Point mutations in a minibinder against an FkbM methyltransferase domain

The target was the methyltransferase FkbM domain-containing protein from a marine sediment metagenome.

Target sequence: MKRIFLDIGANTGQTIDFALRKEFQIDLIYGFEPSPICLSQLNKKYHKNPKVVILPFGLWTETCEIDLHNEGSQGGTILEDYKTTCNPTIRVTKCQFVCASDWFRNNIIEKCELFLKMNCEGSECDIVNNLLDSGEYDKVTCAFIDYDVRKSNSVAHKEKQLKERLKQLNINNLKVYMGSSRHLIMVSKLRVK

Starting binder: MDKEELELAFEELIKMLKEMKENGTVPGYSKEDLENMLDELIEQAKGENKEAIEEARELLKQI

In silico complex, binder last:
Amino acid sequence: MKRIFLDIGANTGQTIDFALRKEFQIDLIYGFEPSPICLSQLNKKYHKNPKVVILPFGLWTETCEIDLHNEGSQGGTILEDYKTTCNPTIRVTKCQFVCASDWFRNNIIEKCELFLKMNCEGSECDIVNNLLDSGEYDKVTCAFIDYDVRKSNSVAHKEKQLKERLKQLNINNLKVYMGSSRHLIMVSKLRVK
Amino acid sequence: MDKEELELAFEELIKMLKEMKENGTVPGYSKEDLENMLDELIEQAKGENKEAIEEARELLKQI
Repeated sequence: MKRIFLDIGANTGQTIDFALRKEFQIDLIYGFEPSPICLSQLNKKYHKNPKVVILPFGLWTETCEIDLHNEGSQGGTILEDYKTTCNPTIRVTKCQFVCASDWFRNNIIEKCELFLKMNCEGSECDIVNNLLDSGEYDKVTCAFIDYDVRKSNSVAHKEKQLKERLKQLNINNLKVYMGSSRHLIMVSKLRVK
Repeated sequence: MDKEELELAFEELIKMLKEMKENGTVPGYSKEDLENMLDELIEQAKGENKEAIEEARELLKQI
């Protein structure tokens, strides 16, 4: 069975490098990155690796162009209230986004083991809800959200609502992690059994 | 983390500690990173995994 890894918010590729470890036997990695600065680094790093496909867009709840605040830094976000707490010299760039459920429907069509890692600085809950609403989340073997303590109040509220929804649906394959142990949790779930 | 997940996490941390002891480095990780990982796992273990914790602590002394 094919093993596919989605790095949603690939940044500079640190998660992609982790997913490339031979013991995980990942056949294909998609790195989603809307930032032109990060895309330049990703393309340079992976252009000769046939396992890695860099996509020049992020995932969202609809296909559109969105202002990306603090583009190119750790912490880039589409949340308006998050931007009001950031540095007043915030770099804002219009970036491309694709509806997550549409992308899954069109690109994840064969039976596979599908792993997601999301670090989108506030859009993770919206993406998961979009996949749940569409039924596309049924394709997911395991998902990881990088929980950042710097997230806004609106993100914290969405996370609570998502946890309640997942409990009601008896879905237990979404792992939220933070701190230094994040990769240790991913190892336990990415290991071939 | 459930019991099985925690055991696998300790196994991976101990592997990394052994690599750092043997080779002097683990790519992408400092000794402080490994110490922080251990502290986080100890908190998750809630008094369990005592043998793994002791092994990890002993390895840290040798690095």

All structures and effects on binding described here came from computer prediction, not from lab measurements.

The first mutant was Met37Tyr, in the binder's second helix. The starting design had no reliable pose, so Met37 had no known partners. The prediction flagged a possible affinity loss. The mutant could not be placed reliably either, leaving no contacts to explain the drop, and the start remained the running best.

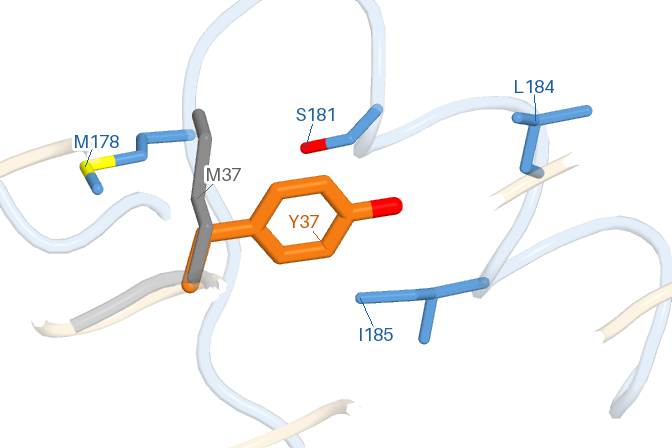
Met37Tyr near target Met178, Ser181, Leu184 and Ile185, with the old binder overlaid on the new pose (old side chain gray, new one orange, target residues blue). In every panel, a dashed line is a polar contact in that particular model; the text counts only contacts that most of the models share.

Glu12Val changed a first-helix residue, likewise without known partners. The binder's predicted grip tightened greatly. A defined pose appeared, with Val12 against target Phe18, Leu184 and Val187. That greasy patch probably welcomed a nonpolar side chain far more than a charge that would have to shed its water. This became the running best.

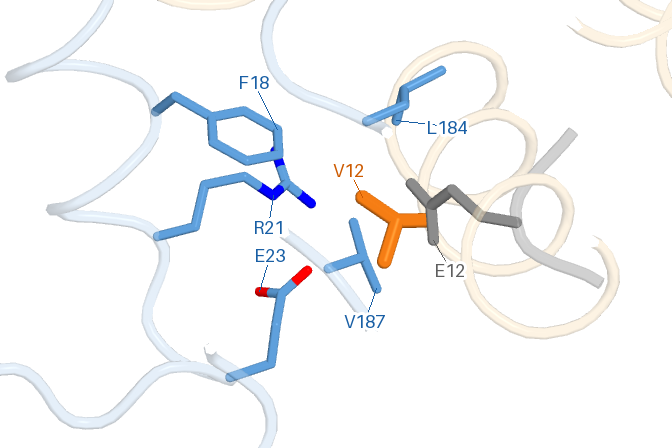
Glu12Val with target Phe18, Arg21, Glu23, Leu184 and Val187.

Next came Leu8Val with Gly28Asp. First-helix Leu8 had rested on target Ser188 and Arg191, while the backbone of Gly28, in the binder's loop, hydrogen-bonded to target Gln14 and Asp17. The mutant was predicted to be far less able to bind and was dropped. No reliable pose remained. Valine's shorter reach or an acid beside target Asp17 could have been responsible.

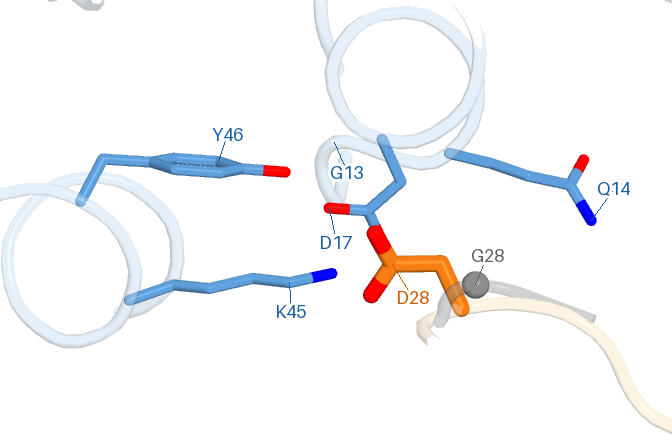
Gly28Asp near target Gln14 and Asp17, overlaid on the earlier pose.

Tyr29Met replaced a loop residue that lay against target Gln14 and Phe18 and hydrogen-bonded to His183. The model flagged a large affinity loss, so Tyr29 stayed. Met29 touched target Phe18 and His183 but not Gln14, and binder Val12 lost contact with Phe18. A flexible chain was probably a poor substitute for a flat ring here.

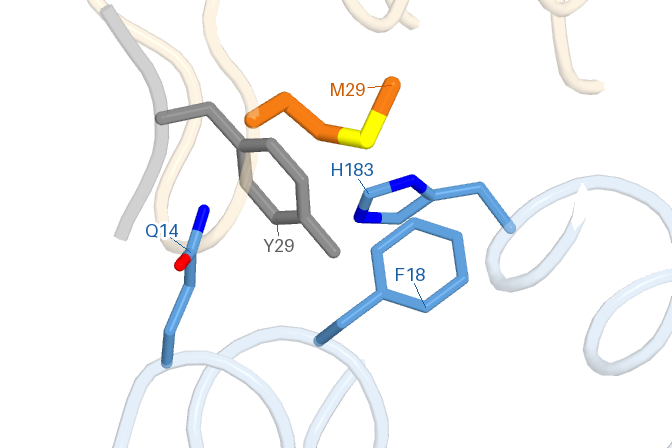
Tyr29Met with target Gln14, Phe18 and His183.

Val12Leu enlarged the side chain on target Phe18, Leu184 and Val187. The modelled grip loosened, and valine was kept. Leu12 had the same partners, but binder Met16 came off target Phe18. Near target Glu23, binder Lys15 gained a salt bridge while binder Glu19 met a like charge. Leucine's shape may have nudged the helix out of position.

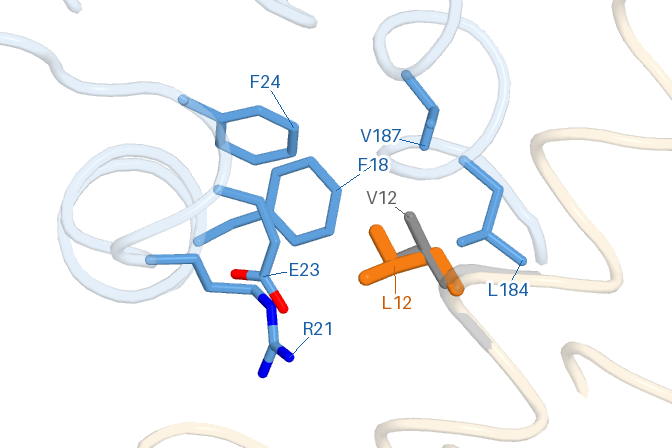
Val12Leu with target Phe18, Leu184 and Val187.

Asn36Asp and Glu40Asp went into the second helix together. Asn36 had only grazed target Ser180, while Glu40 leaned on Ser180 and Ser181. This mutant was expected to bind better and became the running best. Asp36 still made little contact, but Asp40 hydrogen-bonded to the backbone of both serines and also to Ser181 itself. Binder Leu41 and Gln44 gained contacts with Ser181 too. The shorter acid plausibly fitted this target loop better, though neither mutation was tested alone.

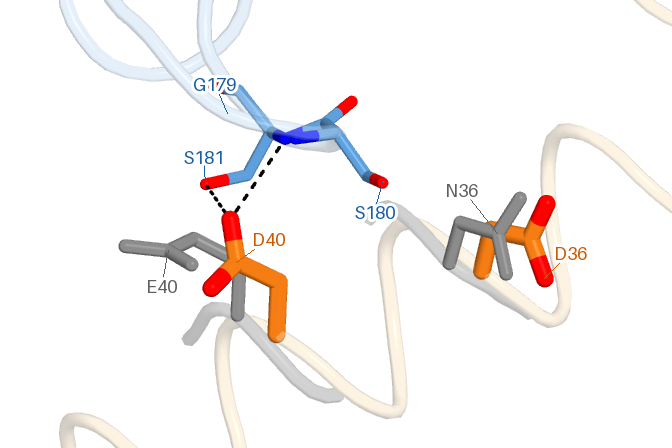
Glu40Asp and Asn36Asp with target Gly179, Ser180 and Ser181.

Leu8Ile was paired with Ala45Ser. Leu8 sat on target Ser188 and Arg191, and second-helix Ala45 had no consistent partner. The prediction pointed to a large affinity loss, and both were discarded. Ile8 kept Arg191 but traded Ser188 for target Val187, while Ser45 found no steady contact. Altered packing could have been the cause, as could a weaker helix, since both new residues favor helices less than the originals.

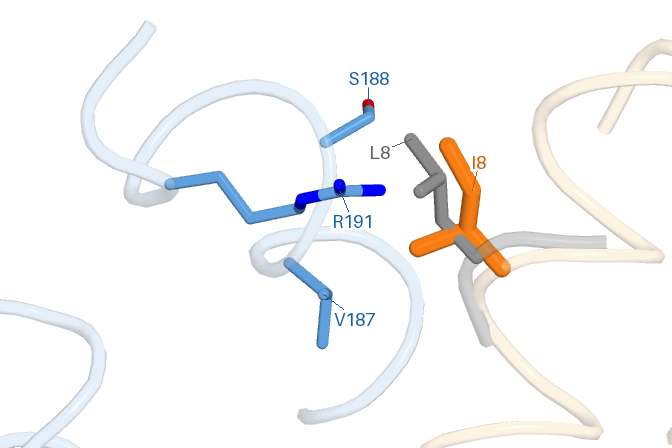
Leu8Ile with target Val187, Ser188 and Arg191.

Leu8Lys and Leu41Phe replaced the binder's leucine on target Ser188 and Arg191 and its second-helix leucine on target Ser181 and Leu184. The computed grip was much looser, and neither was kept. The binder no longer settled into a pose. Lysine may have repelled Arg191, or phenylalanine may have crowded its site.

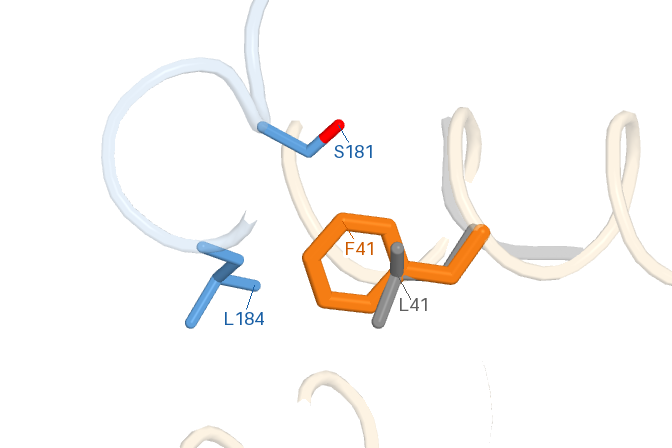
Leu41Phe near target Ser181 and Leu184, overlaid on the earlier pose.

Glu5Asn changed a first-helix residue resting on target Ser188. The mutant was predicted to be less able to bind, so Glu5 stayed. Asn5 kept that contact and even added a hydrogen bond to Ser188, so the contacts did not explain the loss.

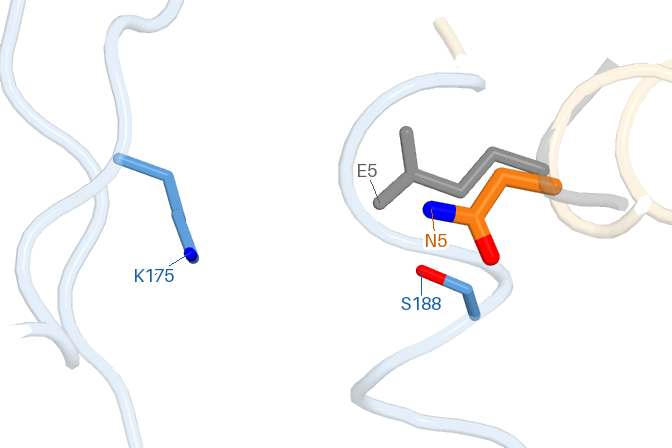
Glu5Asn with target Lys175 and Ser188.

Val12Met revisited the residue on target Phe18, Leu184 and Val187, which in the running best also touched Arg21. The prediction suggested essentially unchanged affinity, and valine stayed. Met12 kept all those partners and reached target Phe24, while binder Ala9 picked up target Leu184. Unbranched methionine perhaps adapted where leucine could not, but the extra contact brought no clear benefit.

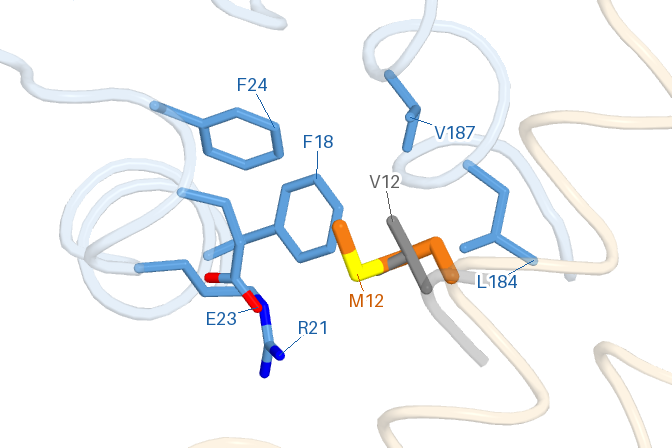
Val12Met with target Phe18, Arg21, Phe24, Leu184 and Val187.

Leu8Phe with Leu41Val again altered the leucines on target Ser188 and Arg191 and on target Ser181 and Leu184. The predicted grip weakened sharply, and the pair was dropped. Phe8 touched target Glu23, Phe24, Val187 and Arg191, and Val41 kept only Leu184. Binder Glu5 gained a salt bridge to target Lys189, but binder Val12 lost Phe18 and Leu184. The mutations together probably shifted the first helix off the hydrophobic patch.

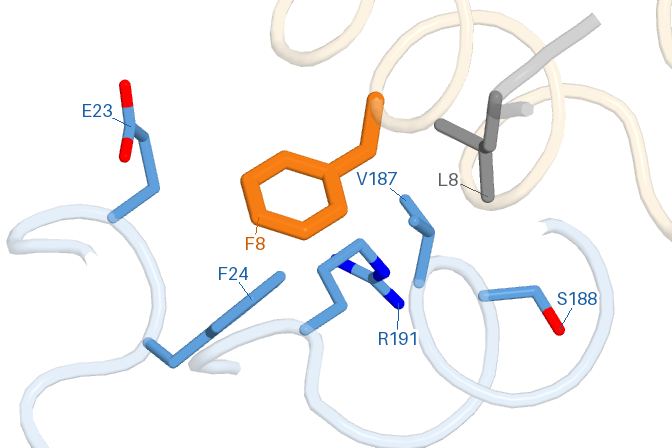
Leu8Phe with target Glu23, Phe24, Val187, Ser188 and Arg191.

Glu5Ser was combined with Tyr29Phe. Glu5 had touched target Ser188, and Tyr29 had packed against target Gln14 and Phe18 while hydrogen-bonding to His183. The mutant was computed to be far less able to bind and was set aside. It docked differently, with Ser5 at target Phe57 and Trp103 and Phe29 on target Pro36, Leu39 and Ser40. Those new contacts apparently made a poor replacement for the old site.

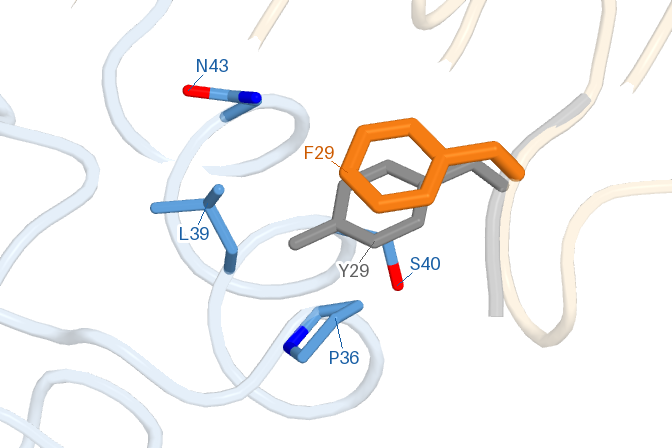
Tyr29Phe with target Pro36, Leu39, Ser40 and Asn43, with the old binder overlaid on the new pose.

Tyr29Phe was then tried alone, removing the hydroxyl from the ring beside target Gln14, Phe18 and His183. The model flagged a possible affinity gain, making this the running best. Phe29 packed against all three without the hydrogen bond, suggesting that the ring was what mattered. The previous loss therefore probably came from Glu5Ser or from the combination.

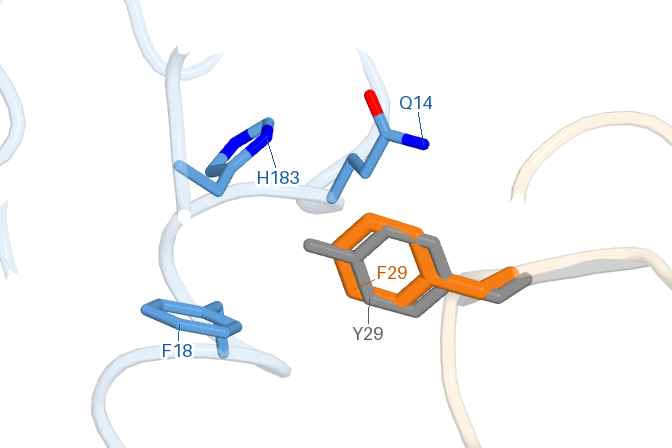
Tyr29Phe with target Gln14, Phe18 and His183.

Gly28Asp was also tried alone, at the glycine whose backbone bonded to target Gln14 and Asp17. The modelled grip loosened drastically, so glycine stayed. No dependable pose survived. Aspartate may have repelled Asp17 or disfavored a loop shape that glycine allowed. This mutation could thus account for the earlier loss with Leu8Val, whose own effect remained unknown.

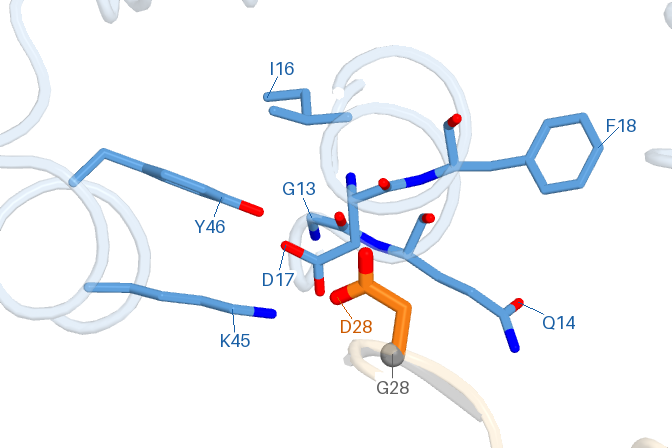
Gly28Asp near target Gln14, Asp17 and Phe18, overlaid on the earlier pose.

Glu19Asp came with Leu41Gln. First-helix Glu19 had formed a salt bridge with target Arg21, and Leu41 lay on target Ser181 and Leu184. The mutant was expected to be much less able to bind and was not kept. It had no reliable pose. The shorter acid may have fallen short of Arg21, or polar glutamine may have suited Leu184 poorly.

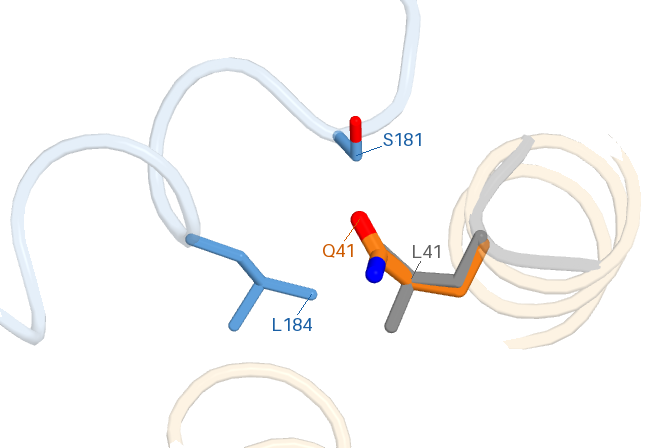
Leu41Gln near target Ser181 and Leu184, overlaid on the earlier pose.

The overall best carried Glu12Val, Tyr29Phe, Asn36Asp and Glu40Asp. It had a confidently modelled interface and was predicted to bind far better than the start.

Final binder: MDKEELELAFEVLIKMLKEMKENGTVPGFSKEDLEDMLDDLIEQAKGENKEAIEEARELLKQI

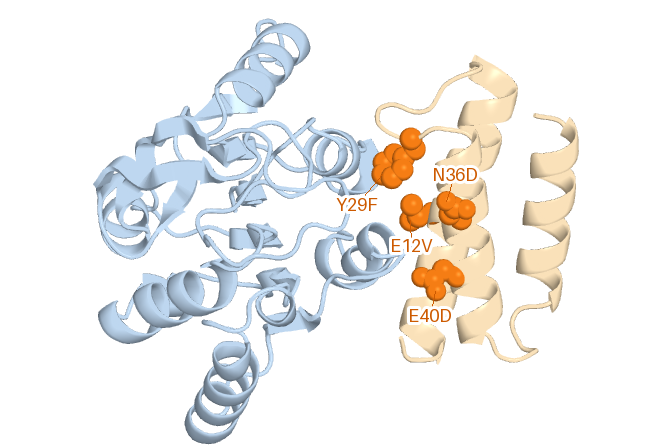
The final complex, with the target pale blue, the binder pale orange and side chains that differ from the start as orange spheres.

Overall, the predictions favored nonpolar cover for target Phe18, Leu184 and Val187. Valine or methionine served at binder position 12, with Leu13, Met16, Met37 and Leu41 packing around the same patch. In the binder's loop, they favored Gly28 for backbone bonds to target Gln14 and Asp17, followed by an aromatic ring, preferably Phe29. Binder Asp40, introduced alongside Asp36, supplied a short hydrogen-bond acceptor for target Ser180 and Ser181, supported by binder Gln44.

The predictions also favored keeping binder Glu5, Leu8, Glu19 and Leu41, although the last three were only ever changed in pairs of mutations. They argued against glutamate or leucine at binder position 12, aspartate at 28, methionine at 29 and asparagine at 5. An added contact or hydrogen bond was not enough by itself to improve predicted binding.